Biochemist: What surface does the antibody cover on uL24, this large ribosomal subunit protein from Methanomicrobiales? Here are the sequences, numbered sequentially along each chain.

Target: MVRIVSKQPRKQRKARYNAPNHTRGRFLSAALSPELRGKYNSRRTRVVKGDTVKVLRGDFAGDEGVVDAVDMKACRLVVHGVMVTKADGTEVPRPVDPSNVQITKLNLKDKLREERLGGGA

Starting Fv: VH: EVQLQQSGAELVKPGASVKLSCKASGYTSAIKKIYWVKQRPGQGPEWIGEINLENGKTKFNEKFKSKATLTVDKSSSTAYIQLSSLTSEDSAVYYCSSPDNERYTIGVLDYWGQGTTLTVSS VL: DVVMTQTPKFLLVSAGDRVTITCKASQSLRSYLAWYQQKPGQSPKLLIYYASTRHTGVPDRFTGSGYGTDFTFTISAVQAEDLAVYFCQQSYTSRLTFGGGTKLEIK

Here is the predicted structure of the unmutated complex.
Amino acid sequence: MVRIVSKQPRKQRKARYNAPNHTRGRFLSAALSPELRGKYNSRRTRVVKGDTVKVLRGDFAGDEGVVDAVDMKACRLVVHGVMVTKADGTEVPRPVDPSNVQITKLNLKDKLREERLGGGA
Amino acid sequence: EVQLQQSGAELVKPGASVKLSCKASGYTSAIKKIYWVKQRPGQGPEWIGEINLENGKTKFNEKFKSKATLTVDKSSSTAYIQLSSLTSEDSAVYYCSSPDNERYTIGVLDYWGQGTTLTVSS
Amino acid sequence: DVVMTQTPKFLLVSAGDRVTITCKASQSLRSYLAWYQQKPGQSPKLLIYYASTRHTGVPDRFTGSGYGTDFTFTISAVQAEDLAVYFCQQSYTSRLTFGGGTKLEIK
Repeated sequence: MVRIVSKQPRKQRKARYNAPNHTRGRFLSAALSPELRGKYNSRRTRVVKGDTVKVLRGDFAGDEGVVDAVDMKACRLVVHGVMVTKADGTEVPRPVDPSNVQITKLNLKDKLREERLGGGA
Repeated sequence: EVQLQQSGAELVKPGASVKLSCKASGYTSAIKKIYWVKQRPGQGPEWIGEINLENGKTKFNEKFKSKATLTVDKSSSTAYIQLSSLTSEDSAVYYCSSPDNERYTIGVLDYWGQGTTLTVSS
Repeated sequence: DVVMTQTPKFLLVSAGDRVTITCKASQSLRSYLAWYQQKPGQSPKLLIYYASTRHTGVPDRFTGSGYGTDFTFTISAVQAEDLAVYFCQQSYTSRLTFGGGTKLEIK
């Protein structure tokens, strides 16, 4: 089946938003830290719940946190500790774009994930 | 082993300022932030704020924002809290503490200093 | 700020008794709740984090459970060395808050 890639920006944004969940993994990938890149010979991987990430840019640059949730539809991450304070003083999560984070620790409870990252010795 | 060594007890007069220290030693790569906690007798602890040892970025409990100033000396791995305009309400034990960065759990306090007793008395 | 209501304030029990302490939060914490032990004259010691995960070296008699707003800490068979103040602490928000503590004494 031939995939059609539109070059119109509006159509590209709509296609990304409406993509089936199994294809959204490309939008949920984040860079690995230099240490992890050396260990696993990969530059990026899909972020999963339980990974630890460092925010690279924006108001929360430098903060690290565990990924509490992955929003597959919005292609955003809920990172523990990345929150905004509302006017009434309560704090709510501020979702983070995967392009703005770096994975510093991997959740390896799934042994197949480690195998896929390593690709062999 | 990670250790947080705090400065000794202080007895000060109302209106004065005091600066307390917390030195990290041992396996210090496990420590990226120092949290400060106030505990008065018979009461639960109160979080004062935190400082990131790499970049000096701070966060404060609003209650303490005008009372406390947090600083760090990176070369000695020492964090400081300065308390200003002291009153009897500031008499407490002050702890420094830190999460274990390698286990990484924000706000879970793995390591604690021994505490510094501050007494504000006229 | 998240208010942590801890009960009871005081327990007097016999060695071997089962102890239950509760902590209720003013909003959901999911699992971001920890329990600490503070023996007389000492700094706090982490016992349990993520509501139910025992910290390294903590005896099996200490357990935690709960999710959301209601959390329970249990000592299955109290020993004399467990005399301490116990308190919960939430880390869901950046503005950490603690329970008022439970003083445990043994007859």

Structural biologist: It covers strands and adjoining loops rich in acidic residues. VH lies against the target's Thr52, Asp63, Glu64 and Lys105, VL against Asp68, Met83 and Glu91, and both meet His80. Every structure here is computed, as is every verdict on whether binding rises, falls or holds, and nothing is measured.

Biochemist: What happens in the first round, with VL S91H in CDR-L3?

Structural biologist: It is predicted to be tolerated, and the start remains the running best. Both residues hydrogen-bond to the target's His80 through their backbone, which may explain why the side chain matters little.

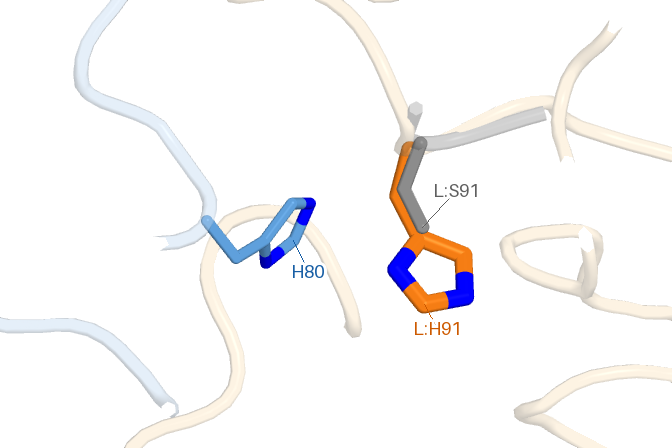
VL S91H beside His80, with the old side chain gray, the new one orange and target residues blue. These views use one predicted model apiece and draw its polar contacts as dashes; the description keeps to bonds found in a majority of the models.

Biochemist: And VL Y32F, in CDR-L1?

Structural biologist: That is predicted to diminish binding sharply, so it is dropped. Tyr32 hydrogen-bonds to the target's Asp68 and rests against Asp68 and His80. With phenylalanine, no reliable pose emerges. Only the hydroxyl is missing, which suggests that its bond to the carboxylate anchors the interface.

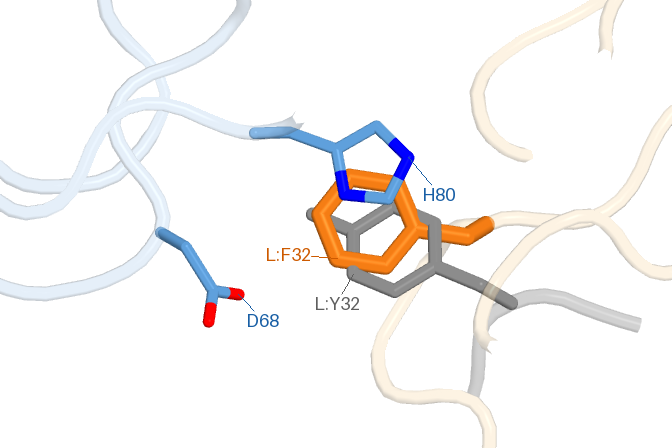
VL Y32F with the target's Asp68 and His80.

Biochemist: How does VH I106F fare in CDR-H3?

Structural biologist: The modelled interface improves, making this the running best. Isoleucine packs against the target's His80, whereas phenylalanine only brushes Val66 and His80. A broad ring could suit that surface, but these light contacts don't explain the gain.

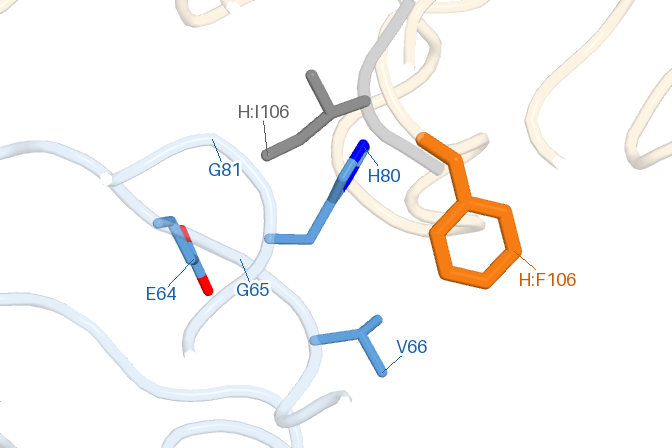
VH I106F with the target's Glu64, Gly65, Val66, His80 and Gly81.

Biochemist: What about VL R30K, in CDR-L1?

Structural biologist: It is expected to make little difference and is not kept. Arginine grazes the target's Asp68, while lysine keeps the charge but finds no lasting contact. There seems to be little to lose.

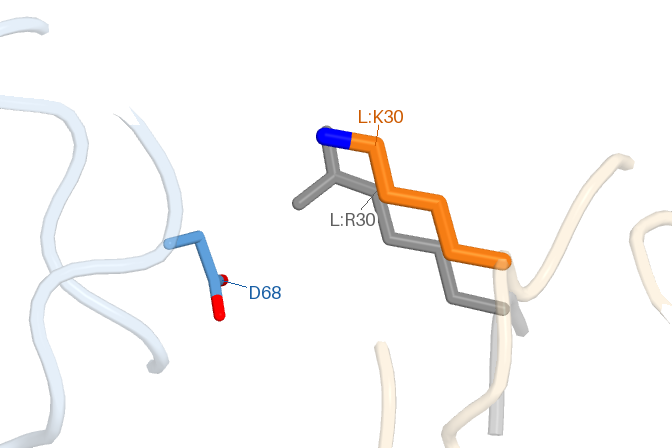
VL R30K near the target's Asp68.

Biochemist: Does VH N52Y, in CDR-H2, change anything?

Structural biologist: It is inferior by the score, so asparagine stays. Asn52 skims the target's Gly62, and tyrosine extends that faint contact to Asp63 and Glu64. VH Tyr104 also gains a hydrogen bond to Glu64, so the contacts leave the loss unexplained.

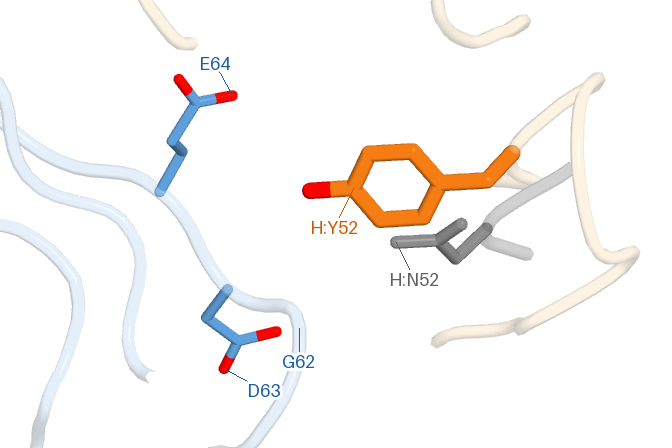
VH N52Y with the target's Gly62, Asp63 and Glu64.

Biochemist: And VH Y104S, in CDR-H3?

Structural biologist: The modelled interface deteriorates badly, and the substitution is discarded. In the running best, Tyr104 lightly touches the target's Glu64 and Val66. Serine holds no contact, although VH Thr105 now settles against Gly65. The loss exceeds what those contacts suggest, so perhaps tyrosine helps shape the loop.

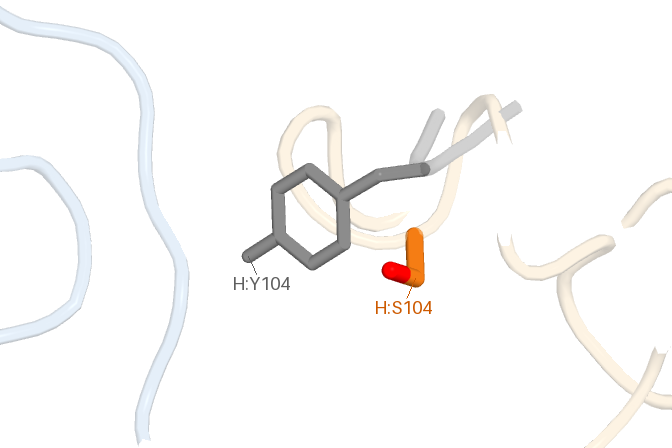
VH Y104S, with the old binder laid onto the new pose and no target residue close enough to draw.

Biochemist: Back in CDR-L1, what does VL Y32L do?

Structural biologist: It is predicted to be severely damaging, so Tyr32 stays. Leucine offers neither a hydroxyl for the target's Asp68 nor a ring for His80, and the pose becomes uncertain. As with phenylalanine, hydrophobic bulk alone appears insufficient.

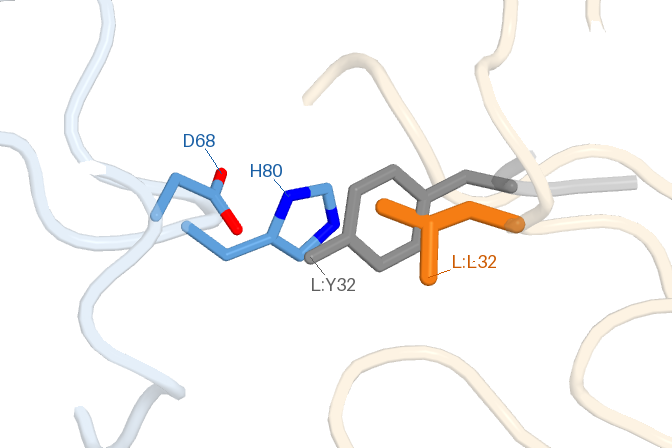
VL Y32L with the target's Asp68 and His80.

Biochemist: What comes of VH N55L + VH K57Y + VL T93N, spanning CDR-H2 and CDR-L3?

Structural biologist: The set is expected to hurt greatly and is dropped. Beforehand, Asn55 grazes the target's Ala61 and Gly62, Lys57 hydrogen-bonds to the Asp59 backbone, and Thr93 bonds to and packs against Glu91. Afterwards there is no dependable pose. Losing a positive charge near acidic residues may contribute, but no single substitution can be blamed.

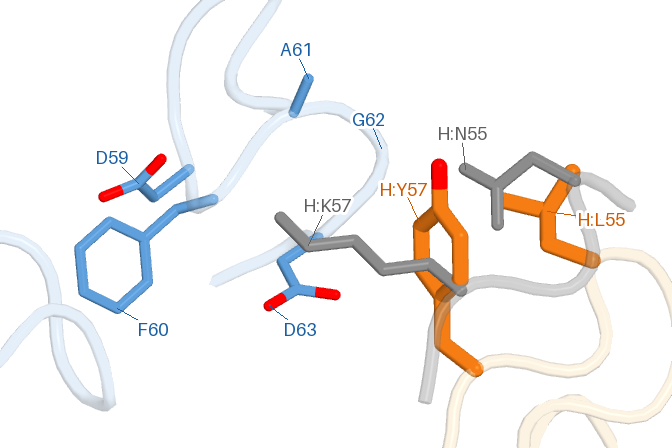
VH K57Y + VH N55L with the target's Asp59 through Asp63.

Biochemist: And VH N55D + VL Y92F + VL S94A, in those same loops?

Structural biologist: Together they are predicted to diminish binding, so none is kept. The pose shifts, and Asp55 makes no stable contact. Phe92 retains tyrosine's packing on the target's Met83 and adds a backbone hydrogen bond to His80. Ala94 loses both of serine's hydrogen bonds to Glu91, though VL Gln27 gains one to its backbone. The lost bonds or the added negative charge could be responsible.

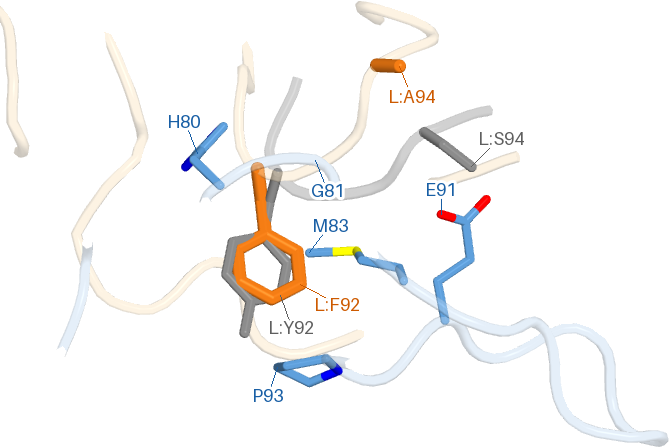
VL Y92F + VL S94A with the target's His80, Gly81, Met83, Glu91 and Pro93.

Biochemist: What about VL S94Q alone?

Structural biologist: It is about level by the score, and the running best stands. Glutamine trades serine's bonds to the target's Glu91 for one to the Gly81 backbone. Apparently this position can use different polar partners.

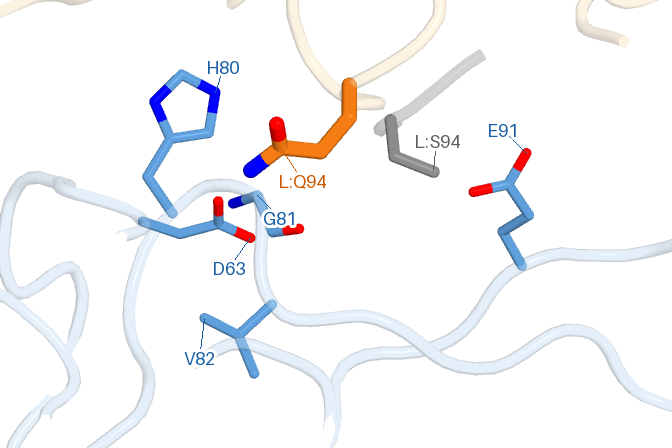
VL S94Q with the target's Asp63, His80, Gly81, Val82 and Glu91.

Biochemist: And VL S94T?

Structural biologist: This is predicted to boost binding and joins VH Phe106 in the running best. Threonine keeps both hydrogen bonds to the target's Glu91 and adds packing against Gly81 and Met83. Its extra methyl group probably fills space that serine leaves empty.

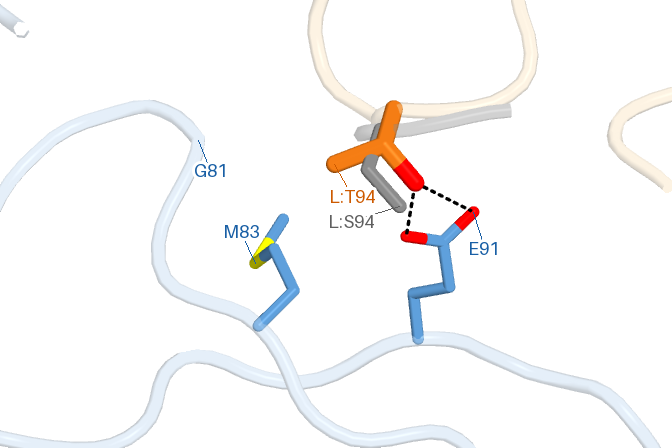
VL S94T with the target's Gly81, Met83 and Glu91.

Biochemist: How does VH Y104D + VH F106I + VL T94R turn out, across CDR-H3 and CDR-L3?

Structural biologist: The combination is predicted to be tolerated, but is not adopted. In the running best, Tyr104 lies against the target's Thr52 and Lys105, and Phe106 against Thr52 and Glu64 through Val66. Their replacements reach only His80, aspartate just faintly. Arg94 leaves Glu91 to form a salt bridge with Asp63 and hydrogen bonds to the Glu64 and Gly81 backbones. Gains in VL may be offsetting losses in VH.

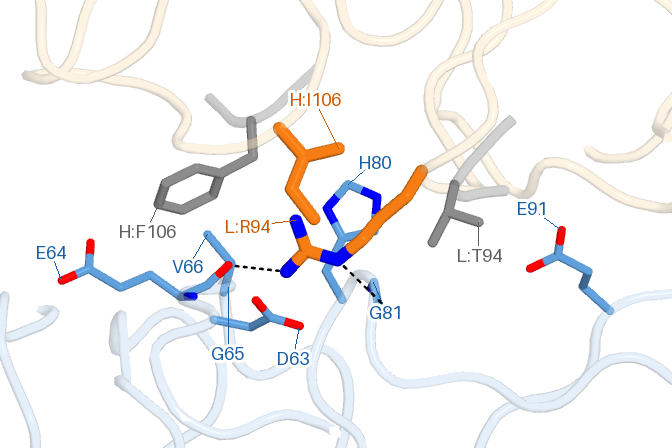
VL T94R + VH F106I with the target's Asp63 through Val66, His80, Gly81 and Glu91.

Biochemist: What about VH K59R, in CDR-H2, + VL T93A + VL T94R?

Structural biologist: That is predicted to be advantageous, and all three enter the running best. Arg59 keeps lysine's salt bridge to the target's Asp63, and Ala93 packs against Glu91 as threonine does. Arg94 again swaps Glu91 for Asp63, and hydrogen-bonds to the backbones of Glu64, His80 and Gly81. Elsewhere, VH Thr105 packs against Glu64 and Gly65, VL Asp1 bonds to Gly89, and VL Arg95 loses its backbone bond to Glu91. Arginine's long reach and multiple donors plausibly suit this site, but the credit belongs to the set.

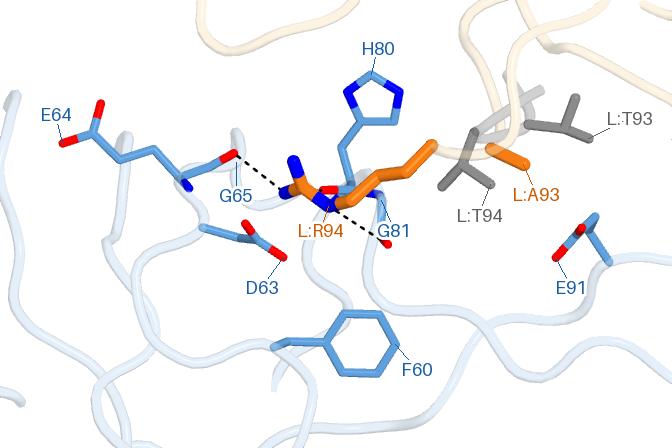
VL T94R + VL T93A with target residues including Asp63, Glu64, His80, Gly81 and Glu91.

Biochemist: And VH R59S + VL Y32H + VL Y92H?

Structural biologist: The modelled interface deteriorates steeply, so all are discarded. The original residues hold the target's Asp63, Asp68, His80 and Met83, and without them no trustworthy pose appears. Replacing Tyr32 could suffice, given earlier rounds, but the effects cannot be separated here.

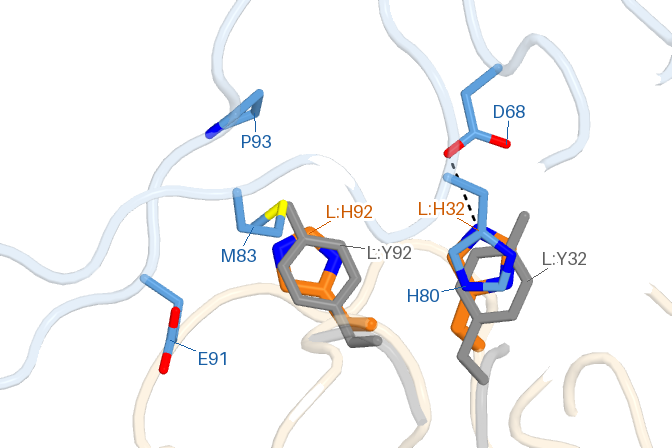
VL Y92H + VL Y32H with the target's Asp68, His80, Met83, Glu91 and Pro93.

Biochemist: What does the charge reversal VH E102K do in CDR-H3?

Structural biologist: It is expected neither to help nor to hurt, and is not kept. Glutamate only grazes the target's Lys105. Lys102 and VH Asn101 both bond to that residue through their backbones, so side-chain charge seems unimportant here.

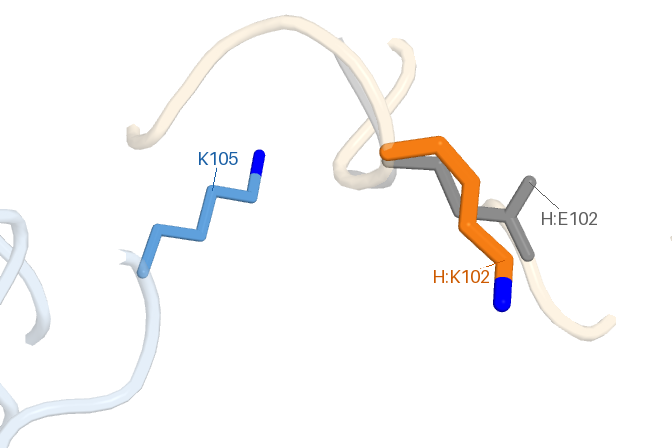
VH E102K beside the target's Lys105.

Biochemist: And VH I31L, in CDR-H1?

Structural biologist: The modelled interface is essentially unchanged, and isoleucine stays. Neither residue maintains contact with the target, which fits a neutral swap of similar side chains.

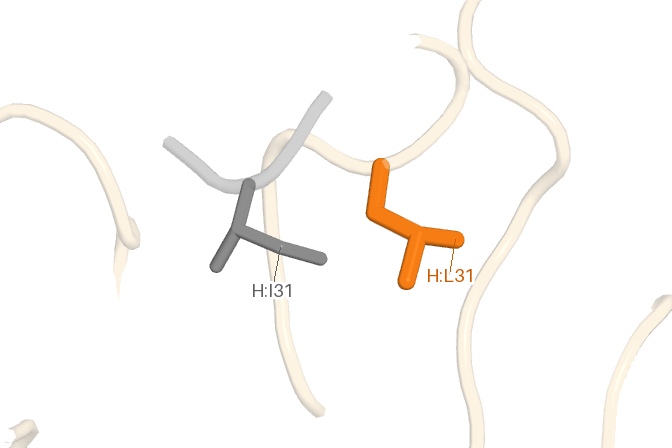
VH I31L, with no target residue close enough to draw.

Biochemist: How does VH K57N + VL A93T + VL R94S compare?

Structural biologist: It is far inferior by the score and is not adopted. Lys57 brushes the target's Asp59, Phe60 and Ala61, but asparagine reaches only Ala61. Thr93 and Ser94 hydrogen-bond to Glu91, while arginine's network around Asp63 disappears. The VH Thr105 and VL Asp1 contacts also go, although VH Tyr104 regains packing. Removing two positive charges from an acidic site is a plausible cause.

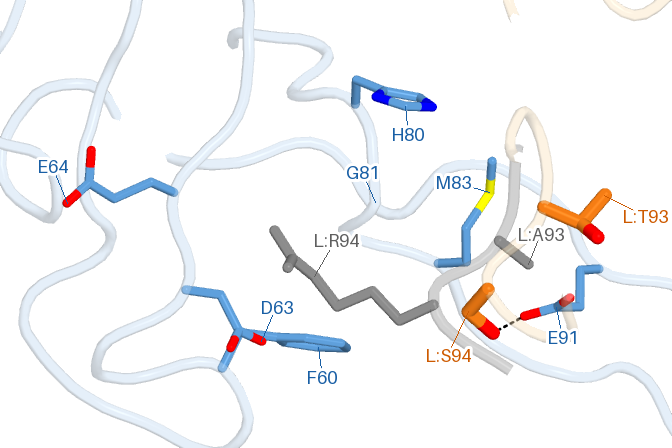
VL R94S + VL A93T with target residues including Asp63, Glu64, His80, Gly81 and Glu91.

Biochemist: Which design is best overall?

Structural biologist: The one carrying VH K59R + VH I106F + VL T93A + VL S94R. It is far superior to the start by the score, though its predicted interface is only moderately certain.

Final Fv: VH: EVQLQQSGAELVKPGASVKLSCKASGYTSAIKKIYWVKQRPGQGPEWIGEINLENGKTRFNEKFKSKATLTVDKSSSTAYIQLSSLTSEDSAVYYCSSPDNERYTFGVLDYWGQGTTLTVSS VL: DVVMTQTPKFLLVSAGDRVTITCKASQSLRSYLAWYQQKPGQSPKLLIYYASTRHTGVPDRFTGSGYGTDFTFTISAVQAEDLAVYFCQQSYARRLTFGGGTKLEIK

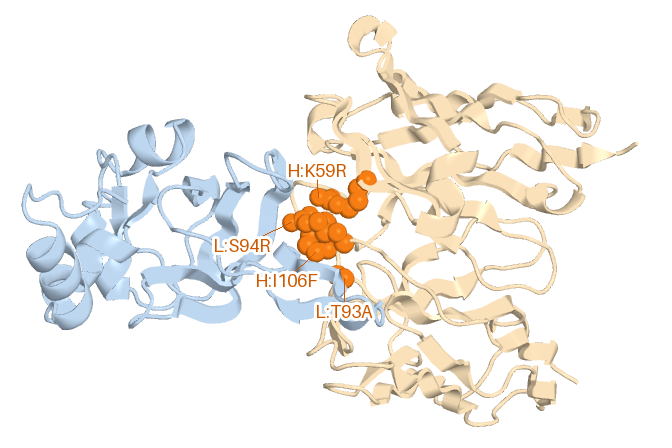
The whole final complex, with the target pale blue, the binder pale orange and side chains that differ from the start as orange spheres.

Biochemist: So what does this target want from a binder?

Structural biologist: The predictions favor tyrosine at VL 32, donating a hydrogen bond to the target's Asp68 and lying against His80. They favor positive charge around Asp63, supplied by VH Lys33, VH Arg59 and VL Arg94, with the last also bonding to the target's backbone. Threonine at VL 94 offers another route, through Glu91. Phenylalanine is preferred to isoleucine at VH 106, where it ends up against His80 and Gly81, and an aromatic ring at VL 92 covers Met83.

They argue against replacing VL Tyr32, putting tyrosine at VH 52 or shrinking VH Tyr104 to serine. Stripping positive charges from CDR-H2 also looks unfavorable, although that evidence comes only from combined substitutions.